The target is the DUF3127 domain-containing protein from Elizabethkingia.

Target sequence: MELRGILLNKSEVKTFESGFSIQEFYLDCKRFNPNTGEPIENVLKFQTSRSVVLDTLSGLSKGQNVIVSFNPQGRVYDKKDGTGKGHAQNLDAWKIEIIQNNNTSGDHVGIDEDPDLPF

Starting minibinder sequence: SPYYSSPIYRRAAAAMREYVRERRAAAAGGRLTPAQIQEIRDELIQMFLGFGKFYPELIDEVIAEVLAEA

Structure prediction before any mutation:
């Protein structure tokens, strides 16, 4: 699956001694109502452990326009505390393409109103 | 366990152990409560969701191994 969005933030890379690295990032995938022009909020969190995506993220800055290729993943599981079922879901990013976002002449990358994010 | 025979599964299990130890070291008194153990289990399930063979029995084995170290 693919989505276009603007990078809002990226976590620190969590690197394990075993050699795995994990990073999360938020994209603003905001849409607009075609009739009213009103924004439709859509802030999505992605996760990746793929080296090619981690390398691309290391060169990305907040406000850059990207196409993310990802797999939605989800599982239902039994909780060990006897409270019933849990559900886990993530958006596993396997490719990021940078869209040429040329806010030329001093580039105005600033998103005036960032959402409050966990990171 | 056949899950530990592959290099990729050994690395994933080692990462899970490292995470549990890190959370234990950060916990008050160096001791995980039952609620914290369930939270860690949920987080590991989330983190390793793409590793279909690590579910959830391997995560339970890893948590039990680390808790038994004390």
């Amino acid at each position: 699956m693919e989505l276009r969005g603007i990078l809002l933030n990226k976590s620190e890379v969590k690197t394990f001694e075993s050699g795995f690295s994990i990073q999360e990032f938020y994209l603003d995938c905001k849409r607009f109502n075609p009739n009213t022009g009103e924004p439709i909020e859509n802030v999505l969190k992605f996760q990746t452990s793929r080296s090619v995506v981690l390398d691309t993220l290391s060169g990305l800055s907040k406000g850059q326009n990207v196409i993310v290729s990802f797999n939605p993943q989800g599982r239902v599981y039994d909780k060990k505390d006897g409270t019933g079922k849990g559900h886990a879901q993530n958006l596993d990013a396997w490719k990021i393409e940078i869209i040429q976002n040329n806010n030329t002449s001093g580039d105005h990358v600033g998103i005036d109103e960032d959402p409050d994010l966990p990171f | 366990s056949p899950y530990y025979s592959s290099p990729i599964y050994r690395r994933a299990a080692a990462a899970m152990r490292e995470y549990v130890r890190e959370r234990r070291a950060a916990a008050a008194g160096g001791r995980l409560t039952p609620a914290q153990i369930q939270e860690i289990r949920d987080e590991l399930i989330q983190m390793f969701l793409g590793f279909g063979k690590f579910y959830p029995e391997l995560i339970d084995e890893v948590i039990a191994e680390v808790l038994a170290e004390a």

All structures and effects on binding described here were predicted by computer rather than measured.

The first trial changed the binder by R11M, E22S and M47Y, and predicted binding was weaker. In helix 1, Met11 still touched the target's Phe20 but lacked the arginine's backbone hydrogen bond to Ser18, while Ser22 gave up a salt bridge to Lys14. In helix 2, Tyr47 kept the methionine's contact with target Ile22 but lost Phe16. Any of these losses could have contributed.

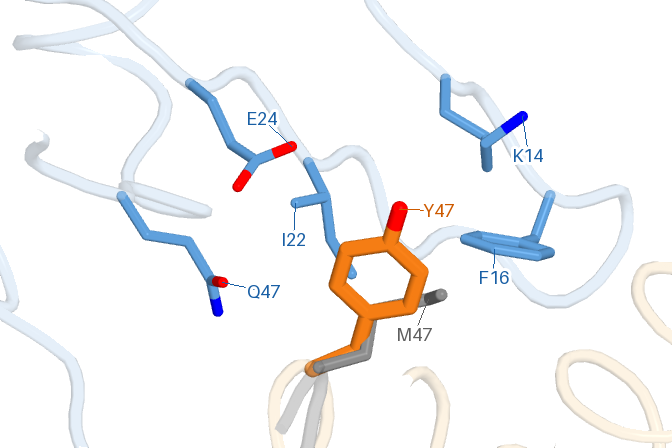
M47Y near target Phe16, Ile22 and Gln47, with the old side chain gray, the new one orange and target residues blue. Throughout, dashed lines are the polar contacts of just the one model drawn; the text counts only contacts that most of the models share.

With R11I, A15E and E18A, all in helix 1, the modelled interface deteriorated sharply. Ile11 only grazed the target's Ser18, and Ala18 lost the glutamate's hold on target Phe16 and Glu17. Glu15 gained a hydrogen bond to Ser18, but set a charge against the Phe16 ring, probably a poor setting for it.

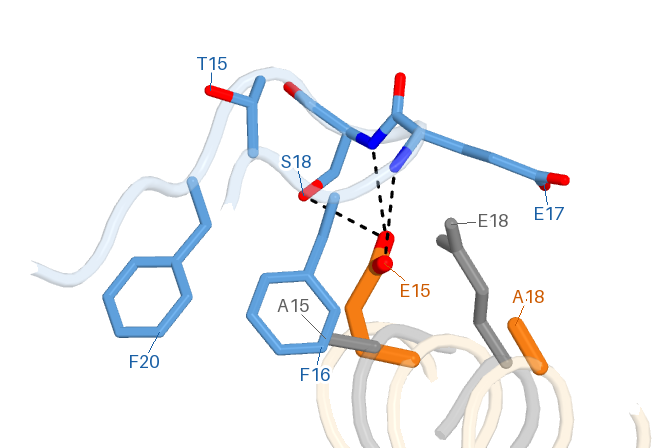
A15E and E18A beside target Phe16, Glu17, Ser18 and Phe20.

R41M, M47L and L49M left predicted binding essentially unchanged. Met41 traded a hydrogen bond to the target's Asp78 backbone for contact with Tyr77. Leu47 retained target Ile22 but not Phe16, and Met49, in the loop after helix 2, occupied the leucine's site while also reaching target Gly74. Gains and losses may have balanced, and the starting design remained the running best.

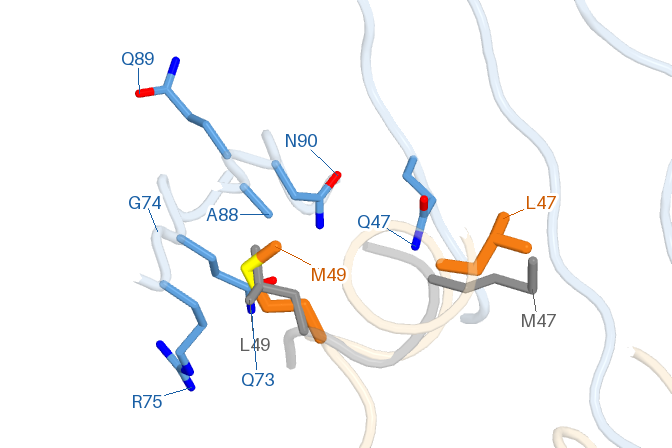
L49M and M47L with target Gln47, Gln73 to Arg75 and Ala88 to Asn90.

Next came E18Q and P56F, and predicted binding improved. The binder's Glu18 had hydrogen-bonded to the backbone of target Glu17, at the price of bringing like charges together. Glutamine kept that bond and the contact with Phe16, without the charge. In helix 3, Phe56 lay against target Arg75 and Tyr77, where proline had made no lasting contact. Relieved repulsion and added aromatic packing were both plausible causes, and this design became the running best.

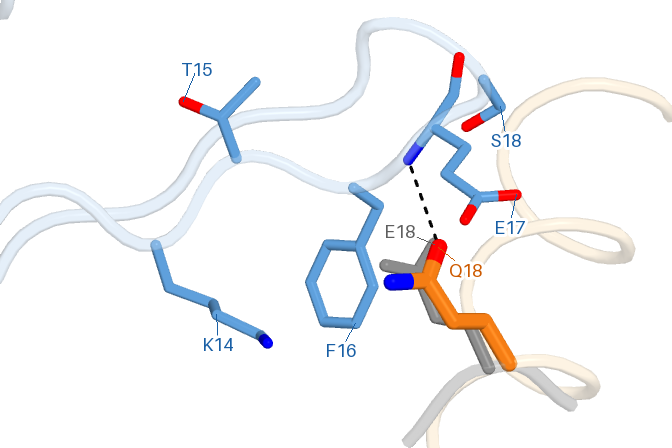
E18Q beside target Phe16 and Glu17.

A15I with Q38E reduced predicted binding. Ile15 touched the same target rings as alanine, Phe16 and Phe20, but the binder's nearby Arg11 lost its hold on Ser18, perhaps through crowding. In helix 2, Glu38 preserved the glutamine's hydrogen bonds to the target backbone while placing a negative charge near Asp81, a likely source of repulsion.

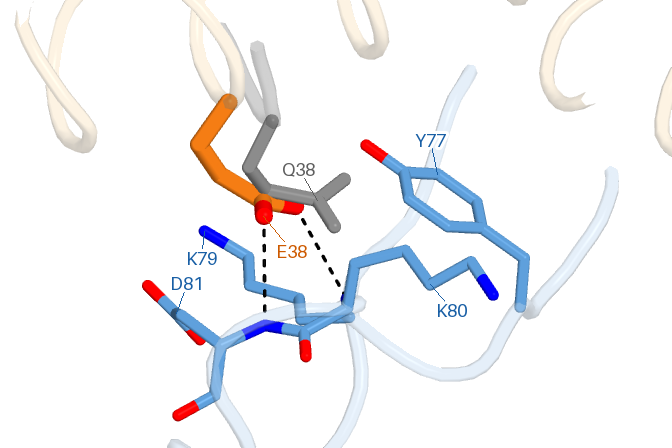
Q38E beside target Lys79, Lys80 and Asp81.

After R41K, M47V and K53R, predicted binding was far weaker. The binder could not be placed reliably, so its new contacts were unknown. In the running best, Arg41 had bonded to the target's Asp78 backbone, Met47 had reached Phe16 and Ile22, and Lys53 had only brushed Arg75. Short, branched valine may have suited position 47 poorly, but the trial did not isolate it.

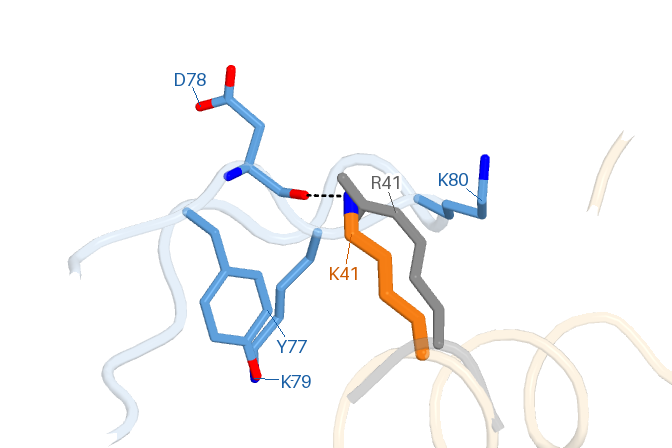
R41K with target Tyr77 to Lys80.

The modelled interface deteriorated greatly with A14M, A15F and K53M. Each new side chain made more contact: Met14 with the target's Ser18, Phe15 with Ile22 as well as Phe16 and Phe20, and Met53 with Arg75. Yet the binder's Arg11 lost Ser18, and its Glu22 lost the salt bridge to Lys14. Extra bulk on helix 1 may have displaced more useful interactions than it supplied.

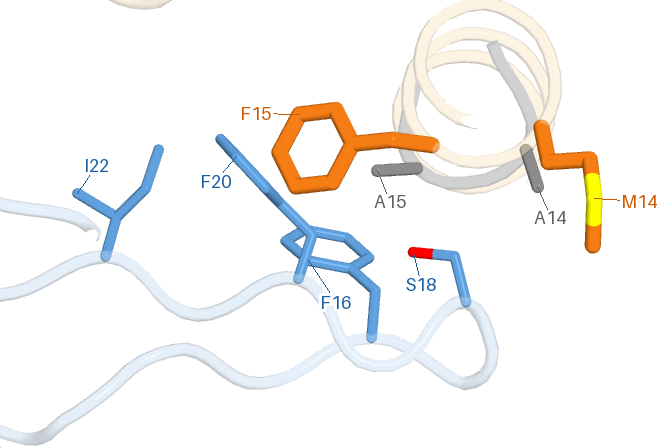
A15F and A14M with target Phe16, Ser18, Phe20 and Ile22.

The combination of A12R, V20T and K53R gave stronger predicted binding. Arg12 rested against the target's Phe20, which Ala12 had not steadily touched in the running best. Thr20, like valine, made no lasting target contact, and Arg53, like lysine, only skimmed target Arg75. Arginine's long chain and flat tip suit an aromatic face, making Arg12 the most visible explanation, though an unproven one. All three changes were carried into the new running best.

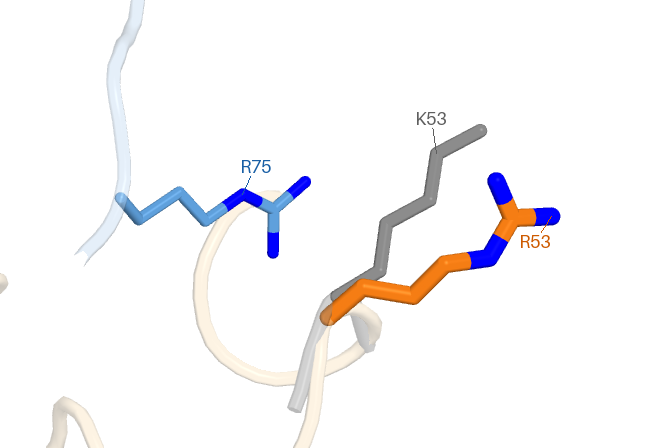
K53R near target Arg75.

E22A, F48Y and D60N greatly reduced predicted binding. No dependable placement of the binder emerged. The changes removed the charges that had formed salt bridges from Glu22 to target Lys14 and from Asp60 to target Lys80, and added a hydroxyl to a ring that had rested on target Phe20. Their separate costs could not be told apart.

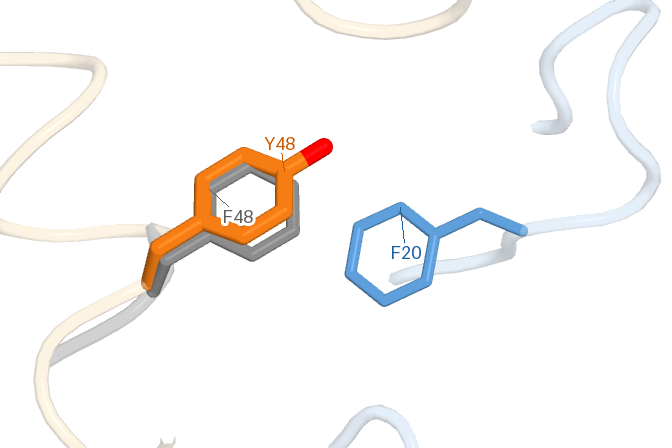
F48Y beside target Phe20.

Predicted binding was weaker with Q18E, R53G and F56E. Glu18 restored the like-charge pairing with the target's Glu17. Glu56 formed a salt bridge to target Arg75 but gave up the ring's packing against Arg75 and Tyr77, and an exposed ion pair often yields little because water competes for both partners. Gly53 altered contacts little, although glycine can loosen a helix.

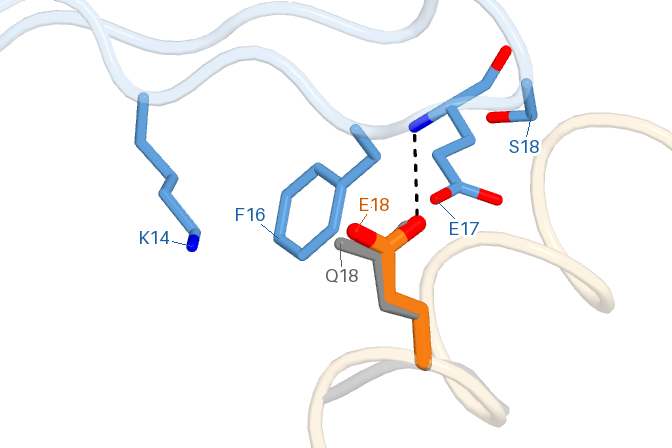
Q18E near target Lys14, Phe16, Glu17 and Ser18.

R11L, R12A and G50D made predicted binding much weaker, and the binder's position became uncertain. Both replaced arginines had lain against the target's Phe20, and Arg11 had also bonded to Ser18. In the binder's loop, the backbone of Gly50 had hydrogen-bonded to target Gln73, an approach that may have left little room for a charged side chain.

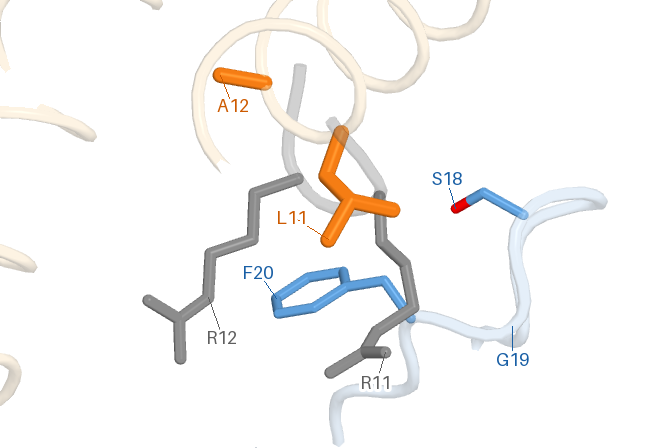
R11L and R12A laid onto the earlier design's pose, with target Ser18, Gly19 and Phe20.

Under A15T, R41I and Q46L, the modelled interface deteriorated markedly. The binder shifted on the target: Thr15 kept Phe20 but lost Phe16, and Ile41 made none of the arginine's contacts with Asp78 and Lys80. Leu46 touched target Ile22 but could not reproduce the glutamine's hydrogen bond to the Gln89 backbone. Those polar contacts may have helped hold helix 2 in register.

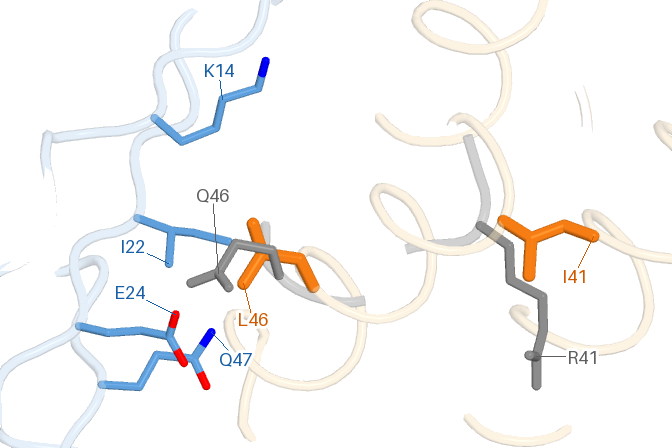
Q46L and R41I, with the old binder laid onto the new pose, and target Lys14, Ile22, Glu24 and Gln47.

Another trial paired Q18M with Q38L, and predicted binding fell steeply. The model offered no trustworthy arrangement of the two proteins. Both glutamines had hydrogen-bonded to the backbone of target loops, Gln18 at Glu17 and Gln38 at Lys80. Hydrophobic replacements of similar size could not do so, which suggested that at least one of these amides mattered.

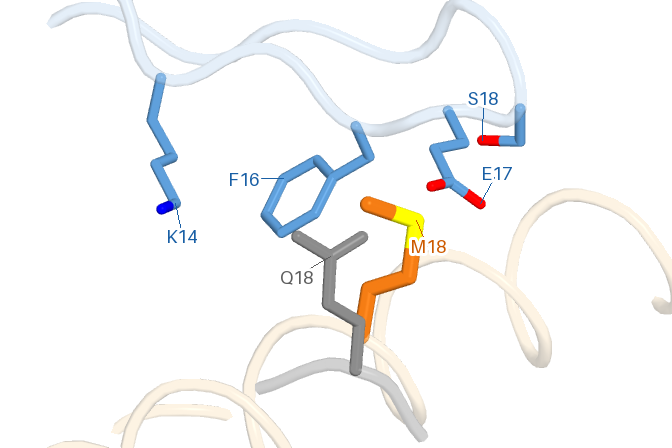
Q18M near target Phe16 and Glu17.

Q18E, Q46V and F56E together weakened predicted binding. As before, Glu18 sat near the target's Glu17, and Glu56 exchanged aromatic packing for a salt bridge to Arg75. Val46 touched target Ala88 and bonded through its backbone to Asn90, but lost the glutamine's bonds to Gln47 and Gln89. The repeat supported Gln18 and Phe56 as a pair without separating their contributions.

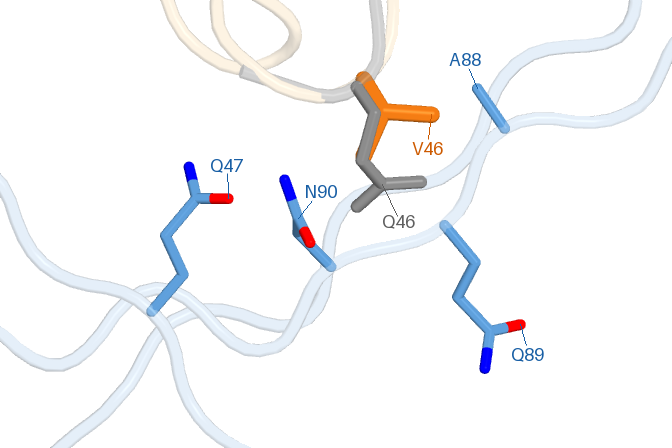
Q46V with target Gln47, Ala88, Gln89 and Asn90.

With R11N and A15S, predicted binding was reduced. Both new side chains hydrogen-bonded to the target's Ser18, and Ser15 kept the alanine's contacts with Phe16 and Phe20. The shorter Asn11, however, no longer lay along target Ser18, Gly19 and Phe20. The new bonds apparently did not make up for that lost surface.

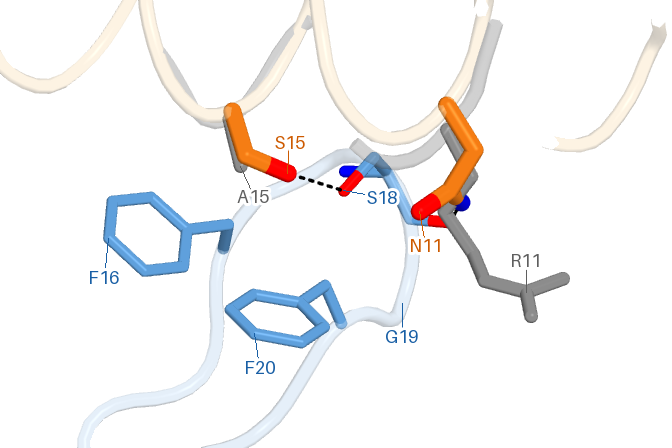
A15S and R11N with target Phe16, Ser18, Gly19 and Phe20.

The modelled interface deteriorated with R11Y, M47N and G52D. Tyr11 kept the backbone bond to the target's Ser18 but lost Gly19 and Phe20. Polar Asn47 made only glancing contact where methionine had nestled among target Phe16, Phe20 and Ile22, and Asp52, in the binder's loop, formed no salt bridge with target Arg75. Poorer coverage of the hydrophobic patch was a likely cause.

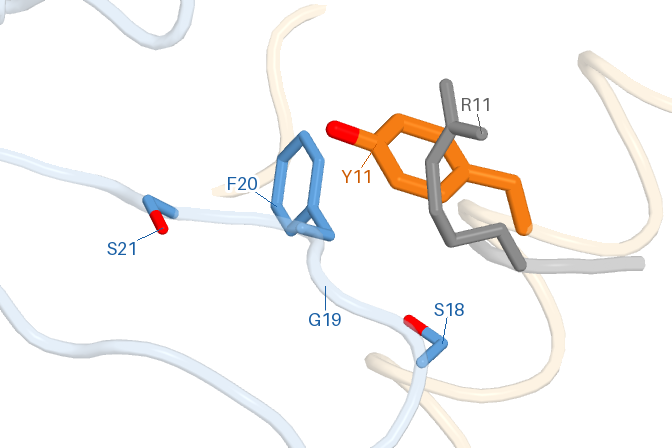
R11Y beside target Ser18, Gly19, Phe20 and Ser21.

The best design overall carried A12R, E18Q, V20T, K53R and P56F. Its predicted binding was far stronger than that of the starting design, and its interface was modelled with confidence.

Final sequence: SPYYSSPIYRRRAAAMRQYTRERRAAAAGGRLTPAQIQEIRDELIQMFLGFGRFYFELIDEVIAEVLAEA

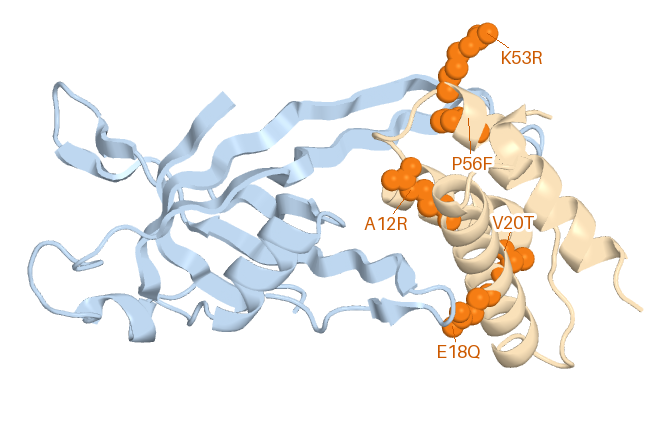
The whole final complex, with the target pale blue, the binder pale orange and the side chains that differ from the start as orange spheres.

Although no change was tested alone, the predictions favored covering two nonpolar regions of this target. Around its Phe16, Phe20 and Ile22, they favored binder arginines at 11 and 12, a small alanine at 15, methionine at 47 and phenylalanine at 48. Around its Arg75 and Tyr77, they favored Ile45, Leu49 and an aromatic ring at 56. Leucine at 47 and methionines at 41 and 49 were tolerated together.

Among polar contacts, the predictions favored neutral glutamines at binder positions 18, 38 and 46 to hydrogen-bond with the target backbone, and acids at 22 and 60 to meet target Lys14 and Lys80. They argued against negative charge near target Glu17 or Asp81, bulk at binder position 15, a polar residue at 47, and hydrophobic replacements for the glutamines.